# Editing an antibody Fv against nitrogen regulation protein NR(II)

The target is nitrogen regulation protein NR(II) from Enterobacterales: MATGTQPDAGQILNSLINSILLVDDELAVHYANPAAQQLLAQSARKLFGTPLPELLSYFSLNIGLMRESLEAGQGFTDNEVTLVIDGRSHILSLTAQRLPDNFILLEMARWITSAA

The starting binder is an antibody Fv: VH: QVQLQQSGAELVRPGTSVKISCKASGYIFTEYTTGWVKQRPGHGLEWIGDILPFDGKTNYNEKFKGKATLTADTSSSTAYMQLSSLTSEDSAVYFCATDGMEDDYWGQGTTLTVSS VL: DIQMTQSSSSFSVSLGDRTTITCKASEDIEGYLAWFQQKPGNAPRLLISGKGRLATGVPSRFSGSGSGKDYTLSITSLQTEDVATYYCQQYYNKSSTFGGGTKLEIK

Computed backbone of the complex, before any changes:
């Protein structure tokens, strides 16, 4: 009986409140944690292999600028990305990082206003 | 190894309820939706609905709203489908299956016979 | 709900032949369609998912094509183990639906 006290990488990713996506160079989704699945509000089968922009009715991310930063070996951050899903608008902070084998790790966090 | 092990065959009377279980192993149960499919002889496959165990969010085929109730117990990695107000039309084989993986995995099926 | 129609309920086909199975959606599903194989007594098995991607371990003689409302599963060089019922499934929206199935038999 292995009741490990440390979660593995999948268990850690599943516990995050931020939306985590792994995409390829075409932005096709290869992984979405539960938070991302709830945000995107799509069937799980549709998420796998689908380019992220096809899942959204609106997506403000400047993909070209993101790709330029990643090709330069830098991370990318946009603190005000708007996306629309099922007629609902979401304003999110997005970060992107290049991973091995041409994957891109996307993290999206809900807008948190610290000065109300 | 990914496995979905369903509960055994059920013989029940009309007007009662039944709860079919689907125990998952070999993957992180909360990460992927569990779908349910009905198959009557000569009628093909009918999608009933699915559940994301992480937060219990469900999607139902409209035909099965009020008939089927999907739940998940994350501590036991087990999905459940309850069928209510049973009639002979509910006699079928019921499958659970994973969704959102590159490959799919299916339970062995549970035969339900509703007989007076 | 999006209705999925498989116009032929069964075919009889010779070993080694090419055959096609068609599936028509009641509205544009933009390629979000899967094909399943089911043999008697077994659960369905995913063959092809959206945009024609073969599932792991599926022989290359299976292929999927189509767009909009009209989709085709093609089997080249039919083998005895391909005797089964084939279902299409749309997953374009959250309320997924299956076609009625097409049974493939050997002459």
């Amino acid at each position: 009986m292995a009741t490990g006290t440390q979660p593995d990488a999948g268990q850690i990713l599943n516990s995050l409140i931020n939306s985590i996506l792994l995409v390829d160079d075409e932005l096709a989704v290869h992984y979405a944690n539960p938070a991302a699945q709830q945000l995107l509000a799509q069937s799980a089968r549709k998420l796998f292999g689908t380019p992220l922009p096809e899942l959204l009715s609106y997506f403000s991310l400047n993909i070209g600028l993101m790709r330029e930063s990643l090709e330069a070996g830098q991370g990318f951050t946009d603190n005000e990305v708007t996306l629309v899903i099922d007629g609902r608008s979401h304003i999110l902070s997005l970060t992107a990082q290049r991973l091995p084998d041409n994957f891109i790790l996307l993290e999206m966090a809900r807008w948190i206003t610290s000065a109300a | 190894q990914v496995q979905l092990q369903q509960s055994g065959a059920e013989l029940v009377r009309p007007g009662t309820s039944v709860k079919i279980s689907c125990k998952a192993s070999g993957y992180i149960f909360t990460e992927y939706t569990t779908g349910w499919v009905k198959q009557r002889p000569g009628h093909g496959l009918e999608w009933i609905g699915d559940i994301l165990p992480f937060d219990g969010k469900t999607n139902y085929n409209e035909k099965f709203k009020g008939k089927a109730t999907l739940t998940a117990d994350t501590s036991s990695s087990t999905a459940y489908m309850q069928l209510s107000s049973l009639t002979s039309e509910d006699s079928a084989v019921y499958f659970c299956a994973t969704d959102g993986m590159e490959d799919d995995y299916w339970g062995q099926g549970t035969t339900l016979t509703v007989s007076s | 709900d999006i209705q999925m129609t498989q116009s032929s309920s069964s075919f009889s086909v010779s070993l080694g032949d090419r055959t096609t199975i068609t599936c028509k959606a009641s509205e544009d599903i933009e390629g979000y369609l899967a094909w399943f194989q089911q043999k008697p007594g077994n659960a369905p098995r995913l063959l092809i998912s959206g945009k024609g991607r073969l599932a792991t371990g599926v022989p290359s003689r299976f292929s999927g094509s189509g767009s909009g409302k009209d989709y085709t599963l093609s089997i080249t060089s039919l083998q005895t183990e391909d005797v089964a019922t084939y279902y299409c499934q749309q997953y374009y929206n959250k309320s997924s639906t299956f076609g009625g199935g097409t049974k493939l038999e050997i002459k």

The site combines exposed hydrophobic side chains with polar and charged ones. The heavy chain, VH, meets the target's N14, a helix bearing P34, Q37 and Q38, and the nearby A44, R45 and F48. The light chain, VL, shares R45 and extends across K46, T50 and E54.

Binder residues always carry a VH or VL label and are numbered sequentially along each chain; unlabelled residues belong to the target. Each variant is built on the best design so far, called the parent sequence, and compared with it. All structures and outcomes here are computed, and none has been checked by experiment.

## The light chain around K46 and E54

The first variant is VL Y32H, in CDR-L1, where the tyrosine rests against K46 and T50 and hydrogen bonds to E54. It is predicted to bind far worse. The complex cannot be modelled reliably, so the new contacts are unknown, but histidine may be too short to do both jobs.

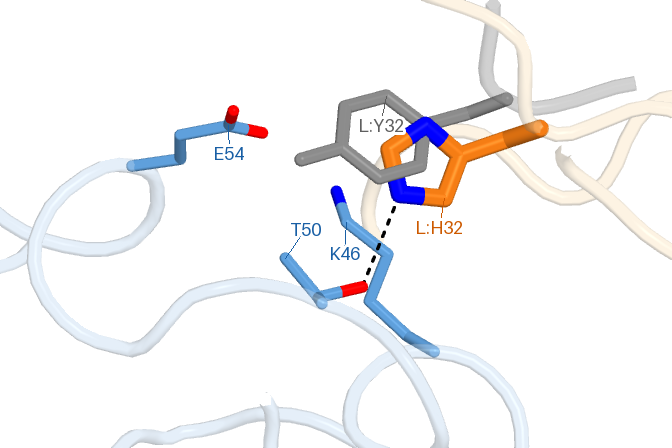
VL Y32H with the old side chain in gray, the new one in orange, and the target's K46, T50 and E54 in blue. Only one of the repeated predictions is pictured each time, with dashes for its possible hydrogen bonds; the text goes by what most predictions agree on, which may be fewer bonds.

VL K51Y replaces a CDR-L2 lysine that forms a salt bridge with E54. This variant underperforms in silico. Its placement on the target is uncertain, though losing a positive charge beside the glutamate is a plausible cost.

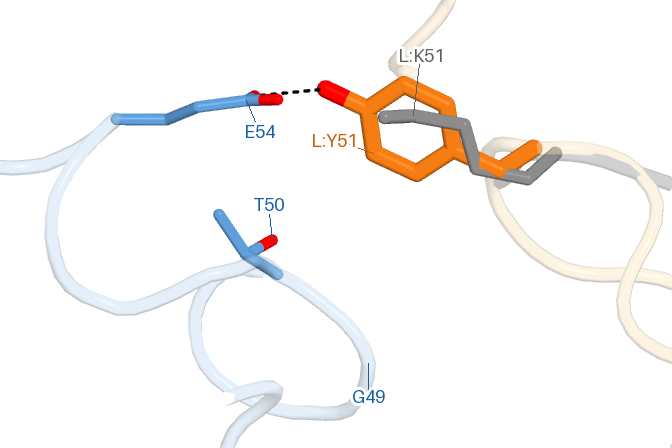
VL K51Y beside the target's G49, T50 and E54.

Next, VH I28T/E102R is combined with VL Y32H. The isoleucine grazes G10 and N14, the glutamate lies against F48, and the tyrosine spans K46, T50 and E54. Predicted binding is far worse, and no dependable arrangement emerges. VL Y32H could account for that by itself, so little can be concluded about the VH edits.

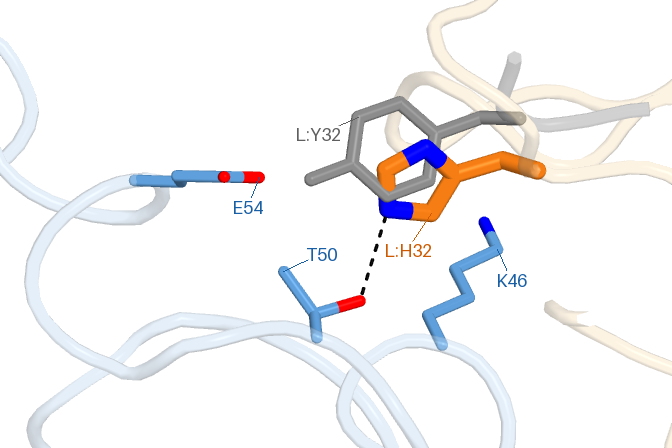
The VL Y32H edit of this variant, with the target's K46, T50 and E54.

In CDR-L3, VL Y91R removes a ring that lies along R45 and K46. The variant underperforms badly in silico. There is no trustworthy structure to inspect, but an arginine would probably be repelled by those positive side chains, whose hydrocarbon stems make a good surface for a ring.

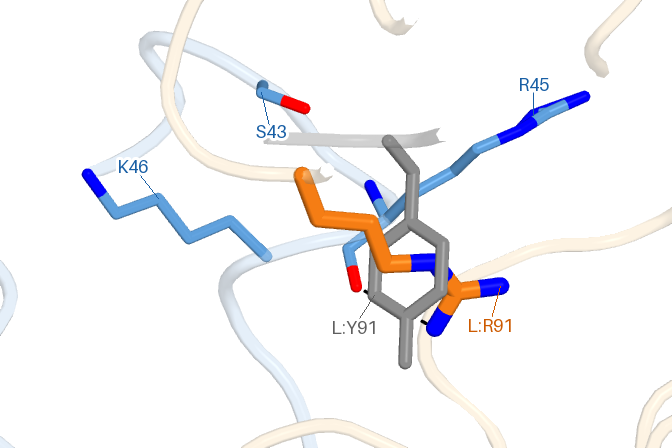
VL Y91R near the target's S43, R45 and K46.

VL Y32N puts a small amide in place of the tyrosine that contacts K46, T50 and E54. It too is predicted to bind far worse, again without a reliable model of the complex. Asparagine and histidine can both form hydrogen bonds, which suggests that tyrosine's reach and broad face matter here.

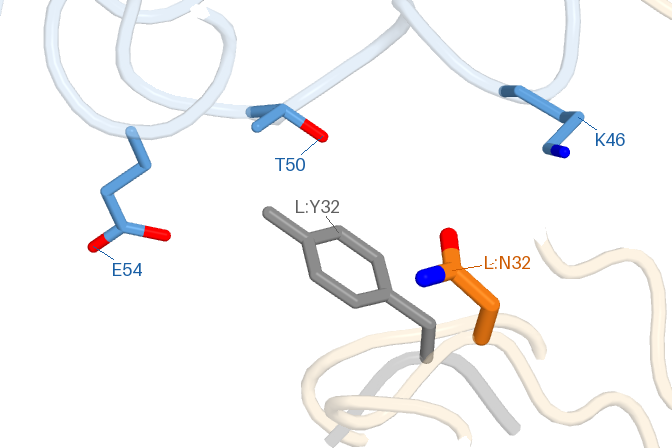
VL Y32N with the target's K46, T50 and E54.

## CDR-H2 at P34 and CDR-L2 at F48

VH L52F changes a CDR-H2 leucine that leans on Q37. It outperforms the parent sequence in silico by a wide margin and is carried forward. The phenylalanine keeps Q37 and adds P34, and the favorable fit of aromatic rings against proline may explain the gain. Nearby contacts shift too: VH I28 meets N14, VH F54 meets A35, and VH Y32 replaces VH T33 against A44, while VH E31 leaves the target's Y31.

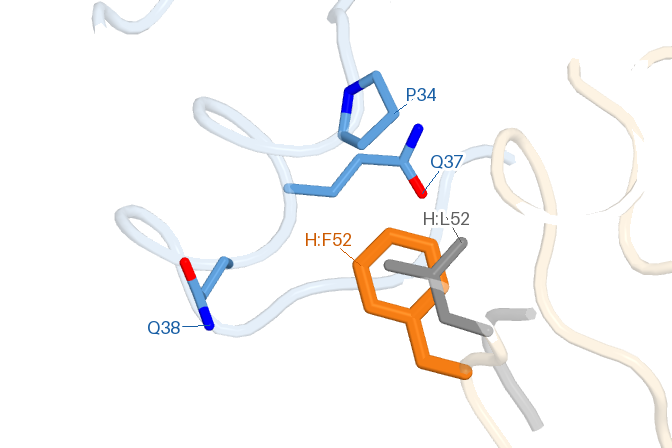
VH L52F beside the target's P34, Q37 and Q38.

VL R53M replaces a CDR-L2 arginine that lies against F48 and hydrogen bonds to its backbone. The variant is predicted to bind better and becomes the parent sequence. Methionine keeps the packing without the backbone bond, and the starting design's hydrogen bond from VL Y32 to E54 reappears. An uncharged neighbor may simply suit F48 better.

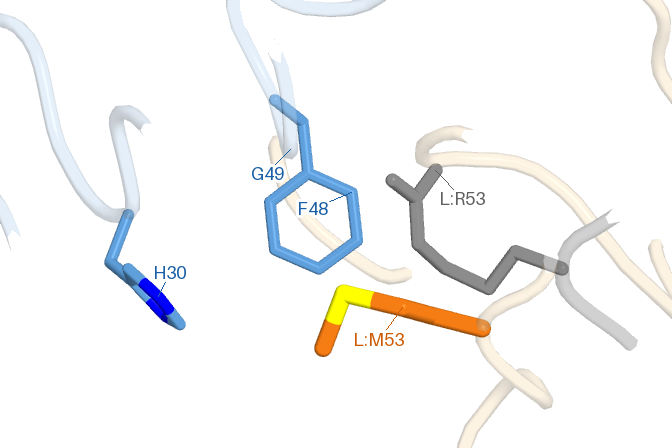
VL R53M near the target's H30, F48 and G49.

## The P34 helix and the E54 patch

VH F54Y arrives together with VL Y32H/K51Y. The phenylalanine covers P34, A35 and Q38, the tyrosine contacts K46, T50 and E54, and the lysine pairs with E54. The combination underperforms in silico. VH Y54 keeps the same partners, but VL H32 retains only K46, and VL Y51 settles against G49 and T50. Neither VL position now engages E54, a likely source of the loss.

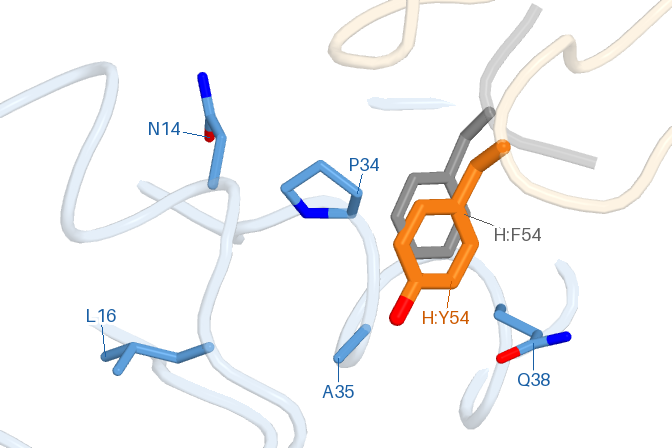
The VH F54Y edit of this variant, with target residues including P34, A35 and Q38.

VL K51Y is then made alone on the current parent sequence, again removing the salt bridge to E54. Predicted binding is worse. The tyrosine touches G49, T50 and P51 and even hydrogen bonds to E54, so extra packing and a neutral bond seem a poor trade for the charge pair. VH also shifts, gaining contacts through VH E31 and losing some through VH I28 and VH F54.

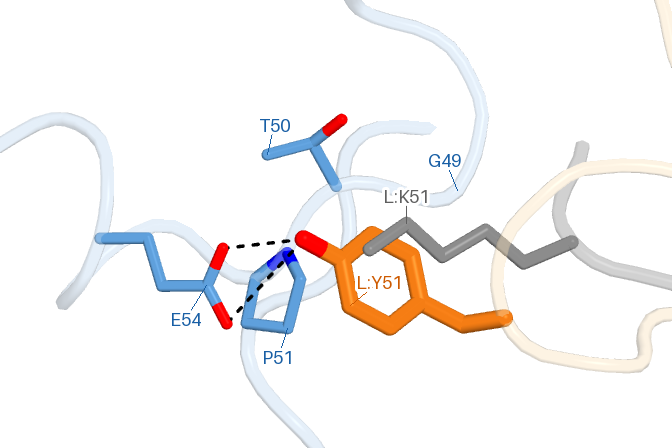
VL K51Y among the target's G49, T50, P51 and E54.

VL Y32H also returns alone, replacing the ring that reaches K46, T50 and E54. It underperforms sharply in silico. Histidine holds only K46, and the salt bridges from VL K51 to E54 and from VL K94 to D86 disappear. The tyrosine may therefore help seat the surrounding light chain loops.

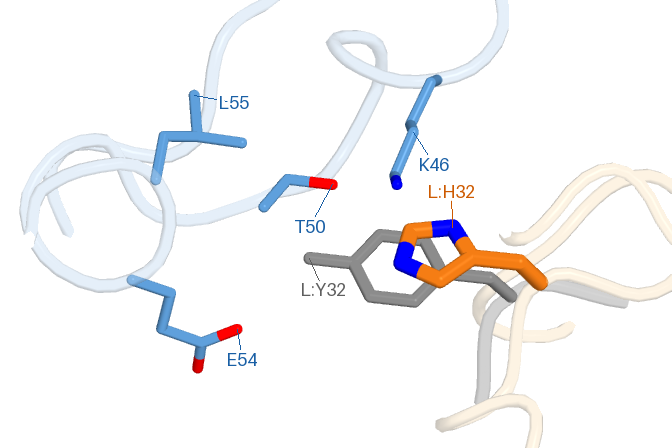
VL Y32H with the target's K46, T50, E54 and L55.

By itself, VH F54Y adds a hydroxyl to the ring covering P34, A35 and Q38. Predicted binding is essentially unchanged, and the parent sequence stays. The tyrosine keeps P34 and Q38 but loses A35, while VL M53 picks up H30. Either aromatic ring appears adequate here.

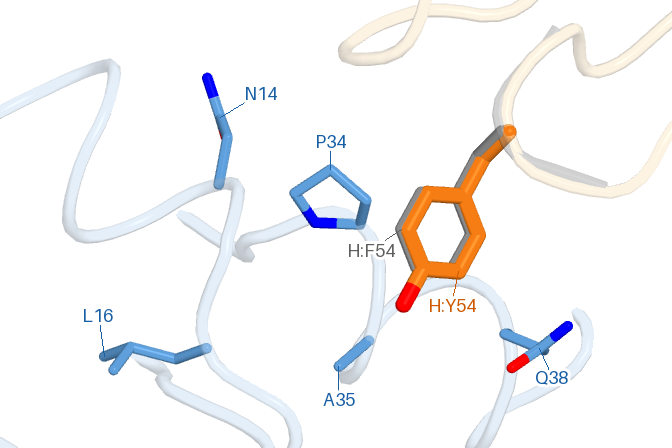
VH F54Y near the target's N14, L16, P34, A35 and Q38.

## CDR-H1 at N14 and the loops around R45

VH E31S is paired with VL Y32H/Y92D. The glutamate touches and hydrogen bonds to N14, with a backbone bond to Q37. VL Y32 contacts K46, T50 and E54, and VL Y92 bonds to K46 through its backbone. This variant is predicted to bind worse.

The serine and aspartate preserve the hydrogen bonds at their positions, though packing against N14 is lost. VL H32 touches K46 and bonds to T50 but misses E54, making it the main suspect. The drop is milder than with VL Y32H alone, but neither companion edit can be singled out for that.

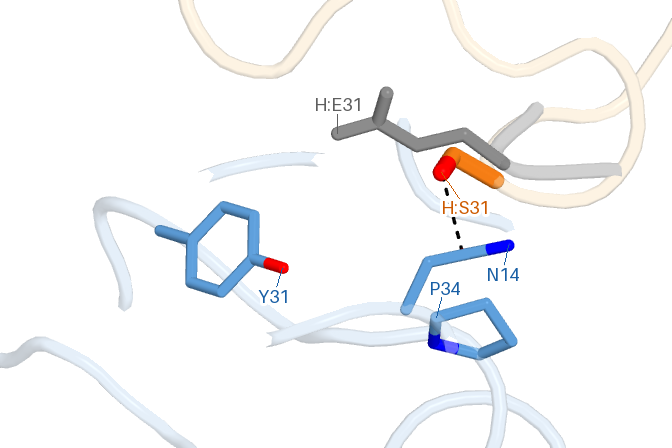
The VH E31S edit of this variant, with the target's N14, Y31 and P34.

VH E31N/F54L/D104I alters every heavy chain CDR. The glutamate contacts N14 and Q37, the phenylalanine covers P34, A35 and Q38, and the aspartate forms a salt bridge with R45. In silico, the variant underperforms by a large margin.

VH N31 touches N14 and P34 and keeps the backbone bond to Q37, but no longer hydrogen bonds to N14. VH L54 only brushes the helix, VH I104 meets R45 without balancing its charge, and VL Y32 switches its hydrogen bond from E54 to T50. Any of these changes could contribute.

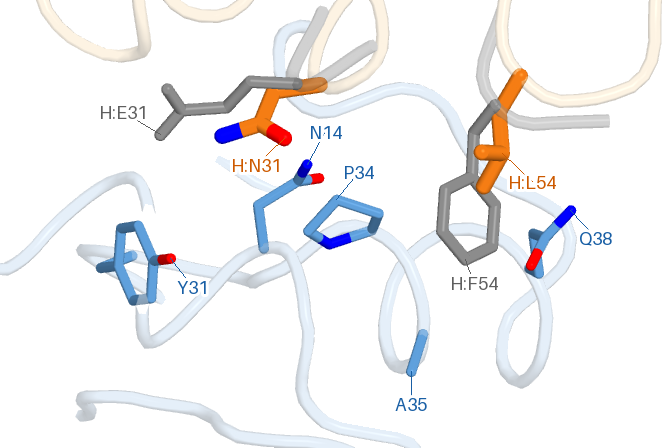
VH E31N/F54L with the target's N14, Y31, P34, A35 and Q38.

Another variant joins VH D99A/E102R to VL M53Y. The aspartate in CDR-H3 hydrogen bonds to S43 and forms a salt bridge with R45, while the glutamate and methionine both rest against F48. It outperforms the parent sequence in silico, and all three edits are carried forward.

VH A99 still touches R45, VH R102 stays on F48, and VL Y53 covers both F48 and H30. Nearby, VH M101 gains L47. Better packing around F48 may outweigh the lost polar bonds, especially as VH D104 still pairs with R45, but the contribution of each edit is unknown.

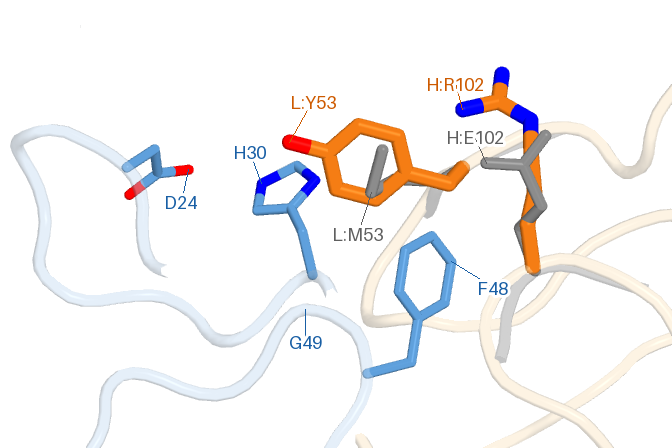
VL M53Y and VH E102R near the target's D24, H30, F48 and G49.

## The surface from F48 to Q38

VL S49W enlarges a framework serine that makes only glancing contact with R45 and F48. The variant is predicted to bind far worse. Tryptophan finds no consistent partner on the target, VH M101 loses L47, and the salt bridge from VL K51 to E54 breaks. VL E30 does move away from the like-charged E54, but the bulky ring probably disturbs the fit too much for that to compensate.

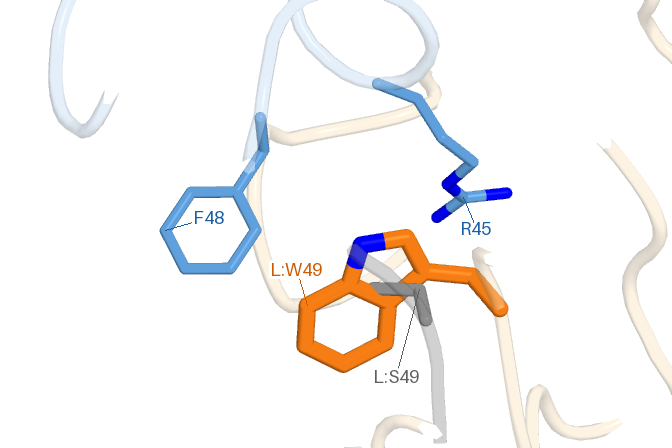
VL S49W beside the target's R45 and F48.

VH M101V shortens a CDR-H3 methionine nestled among the target's H30, Y31, A44, L47 and F48. It underperforms heavily in silico. Valine reaches only A44 and F48. Although new hydrogen bonds form elsewhere, VH D104 loses its salt bridge to R45, VL Y32 its bond to E54, and VL Y53 its contact with H30. Methionine's long, flexible chain seems to fill a space that a short, branched one cannot.

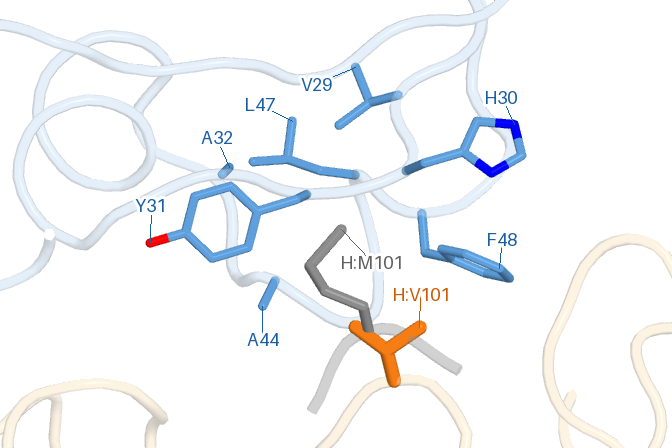
VH M101V among target residues including H30, Y31, A44, L47 and F48.

VH F52I exchanges the ring on P34 and Q37 for a branched aliphatic group. Predicted binding is far worse. Isoleucine makes no lasting target contact, VH D55 loses its hydrogen bond to Q38, and VH I28 leaves G10 and Q11. Since leucine also fares much less well than phenylalanine here, hydrophobicity alone appears insufficient.

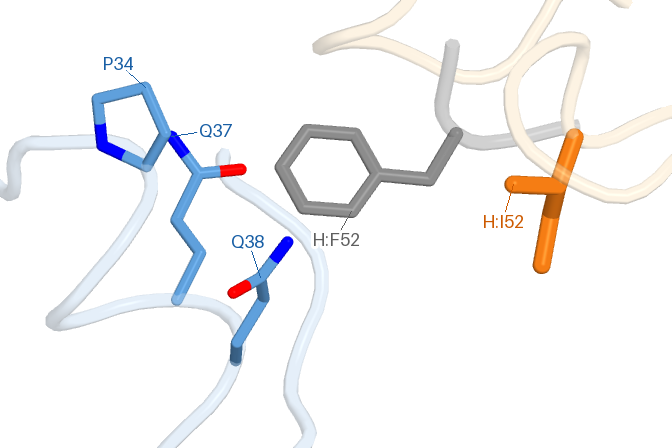
VH F52I with the target's P34, Q37 and Q38.

VH F54L, now on its own, replaces the ring over P34, A35 and Q38. The variant underperforms in silico. Leucine retains only P34, although VH F52 extends to Q38. With tyrosine tolerated at this position, the likely preference is for a broad aromatic face along the helix.

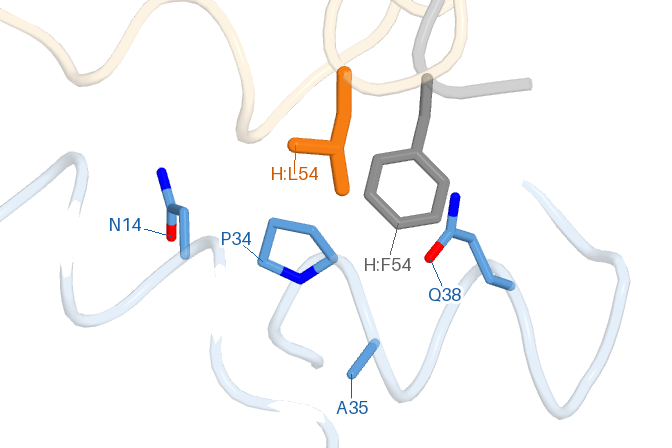
VH F54L near the target's N14, P34, A35 and Q38.

## The whole interface

The best design carries VH L52F/D99A/E102R and VL R53Y, and is predicted to bind far better than the starting Fv, with a confidently modelled interface: VH: QVQLQQSGAELVRPGTSVKISCKASGYIFTEYTTGWVKQRPGHGLEWIGDIFPFDGKTNYNEKFKGKATLTADTSSSTAYMQLSSLTSEDSAVYFCATAGMRDDYWGQGTTLTVSS VL: DIQMTQSSSSFSVSLGDRTTITCKASEDIEGYLAWFQQKPGNAPRLLISGKGYLATGVPSRFSGSGSGKDYTLSITSLQTEDVATYYCQQYYNKSSTFGGGTKLEIK

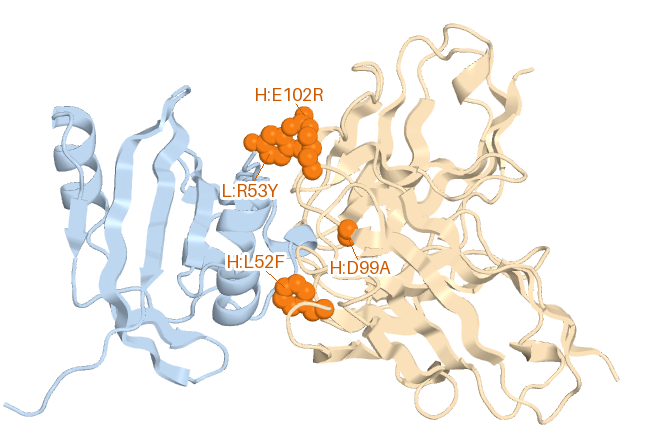
The final complex, with the target in pale blue, the binder in pale orange, and side chains that differ from the start as orange spheres.

Against the P34 helix, the predictions favor aromatic rings: phenylalanine at VH 52, and phenylalanine or tyrosine at VH 54. Around H30 and F48 they favor a long hydrophobic side chain, methionine, at VH 101, and an uncharged one at VL 53. Methionine at VL 53 helps by itself, whereas tyrosine is supported only in combination with VH D99A/E102R.

The charged part of the site appears to want both rings and opposite charges. Tyrosine at VL 91 lies along R45 and K46, tyrosine at VL 32 reaches from K46 to E54, and lysine at VL 51 pairs with E54. The best design also keeps VH D104 opposite R45, though that position is never edited alone.

The predictions argue against aliphatic replacements for the CDR-H2 rings, shorter side chains at VL 32 or VH 101, losing the positive charge at VL 51 or adding one at VL 91, and bulk at VL 49.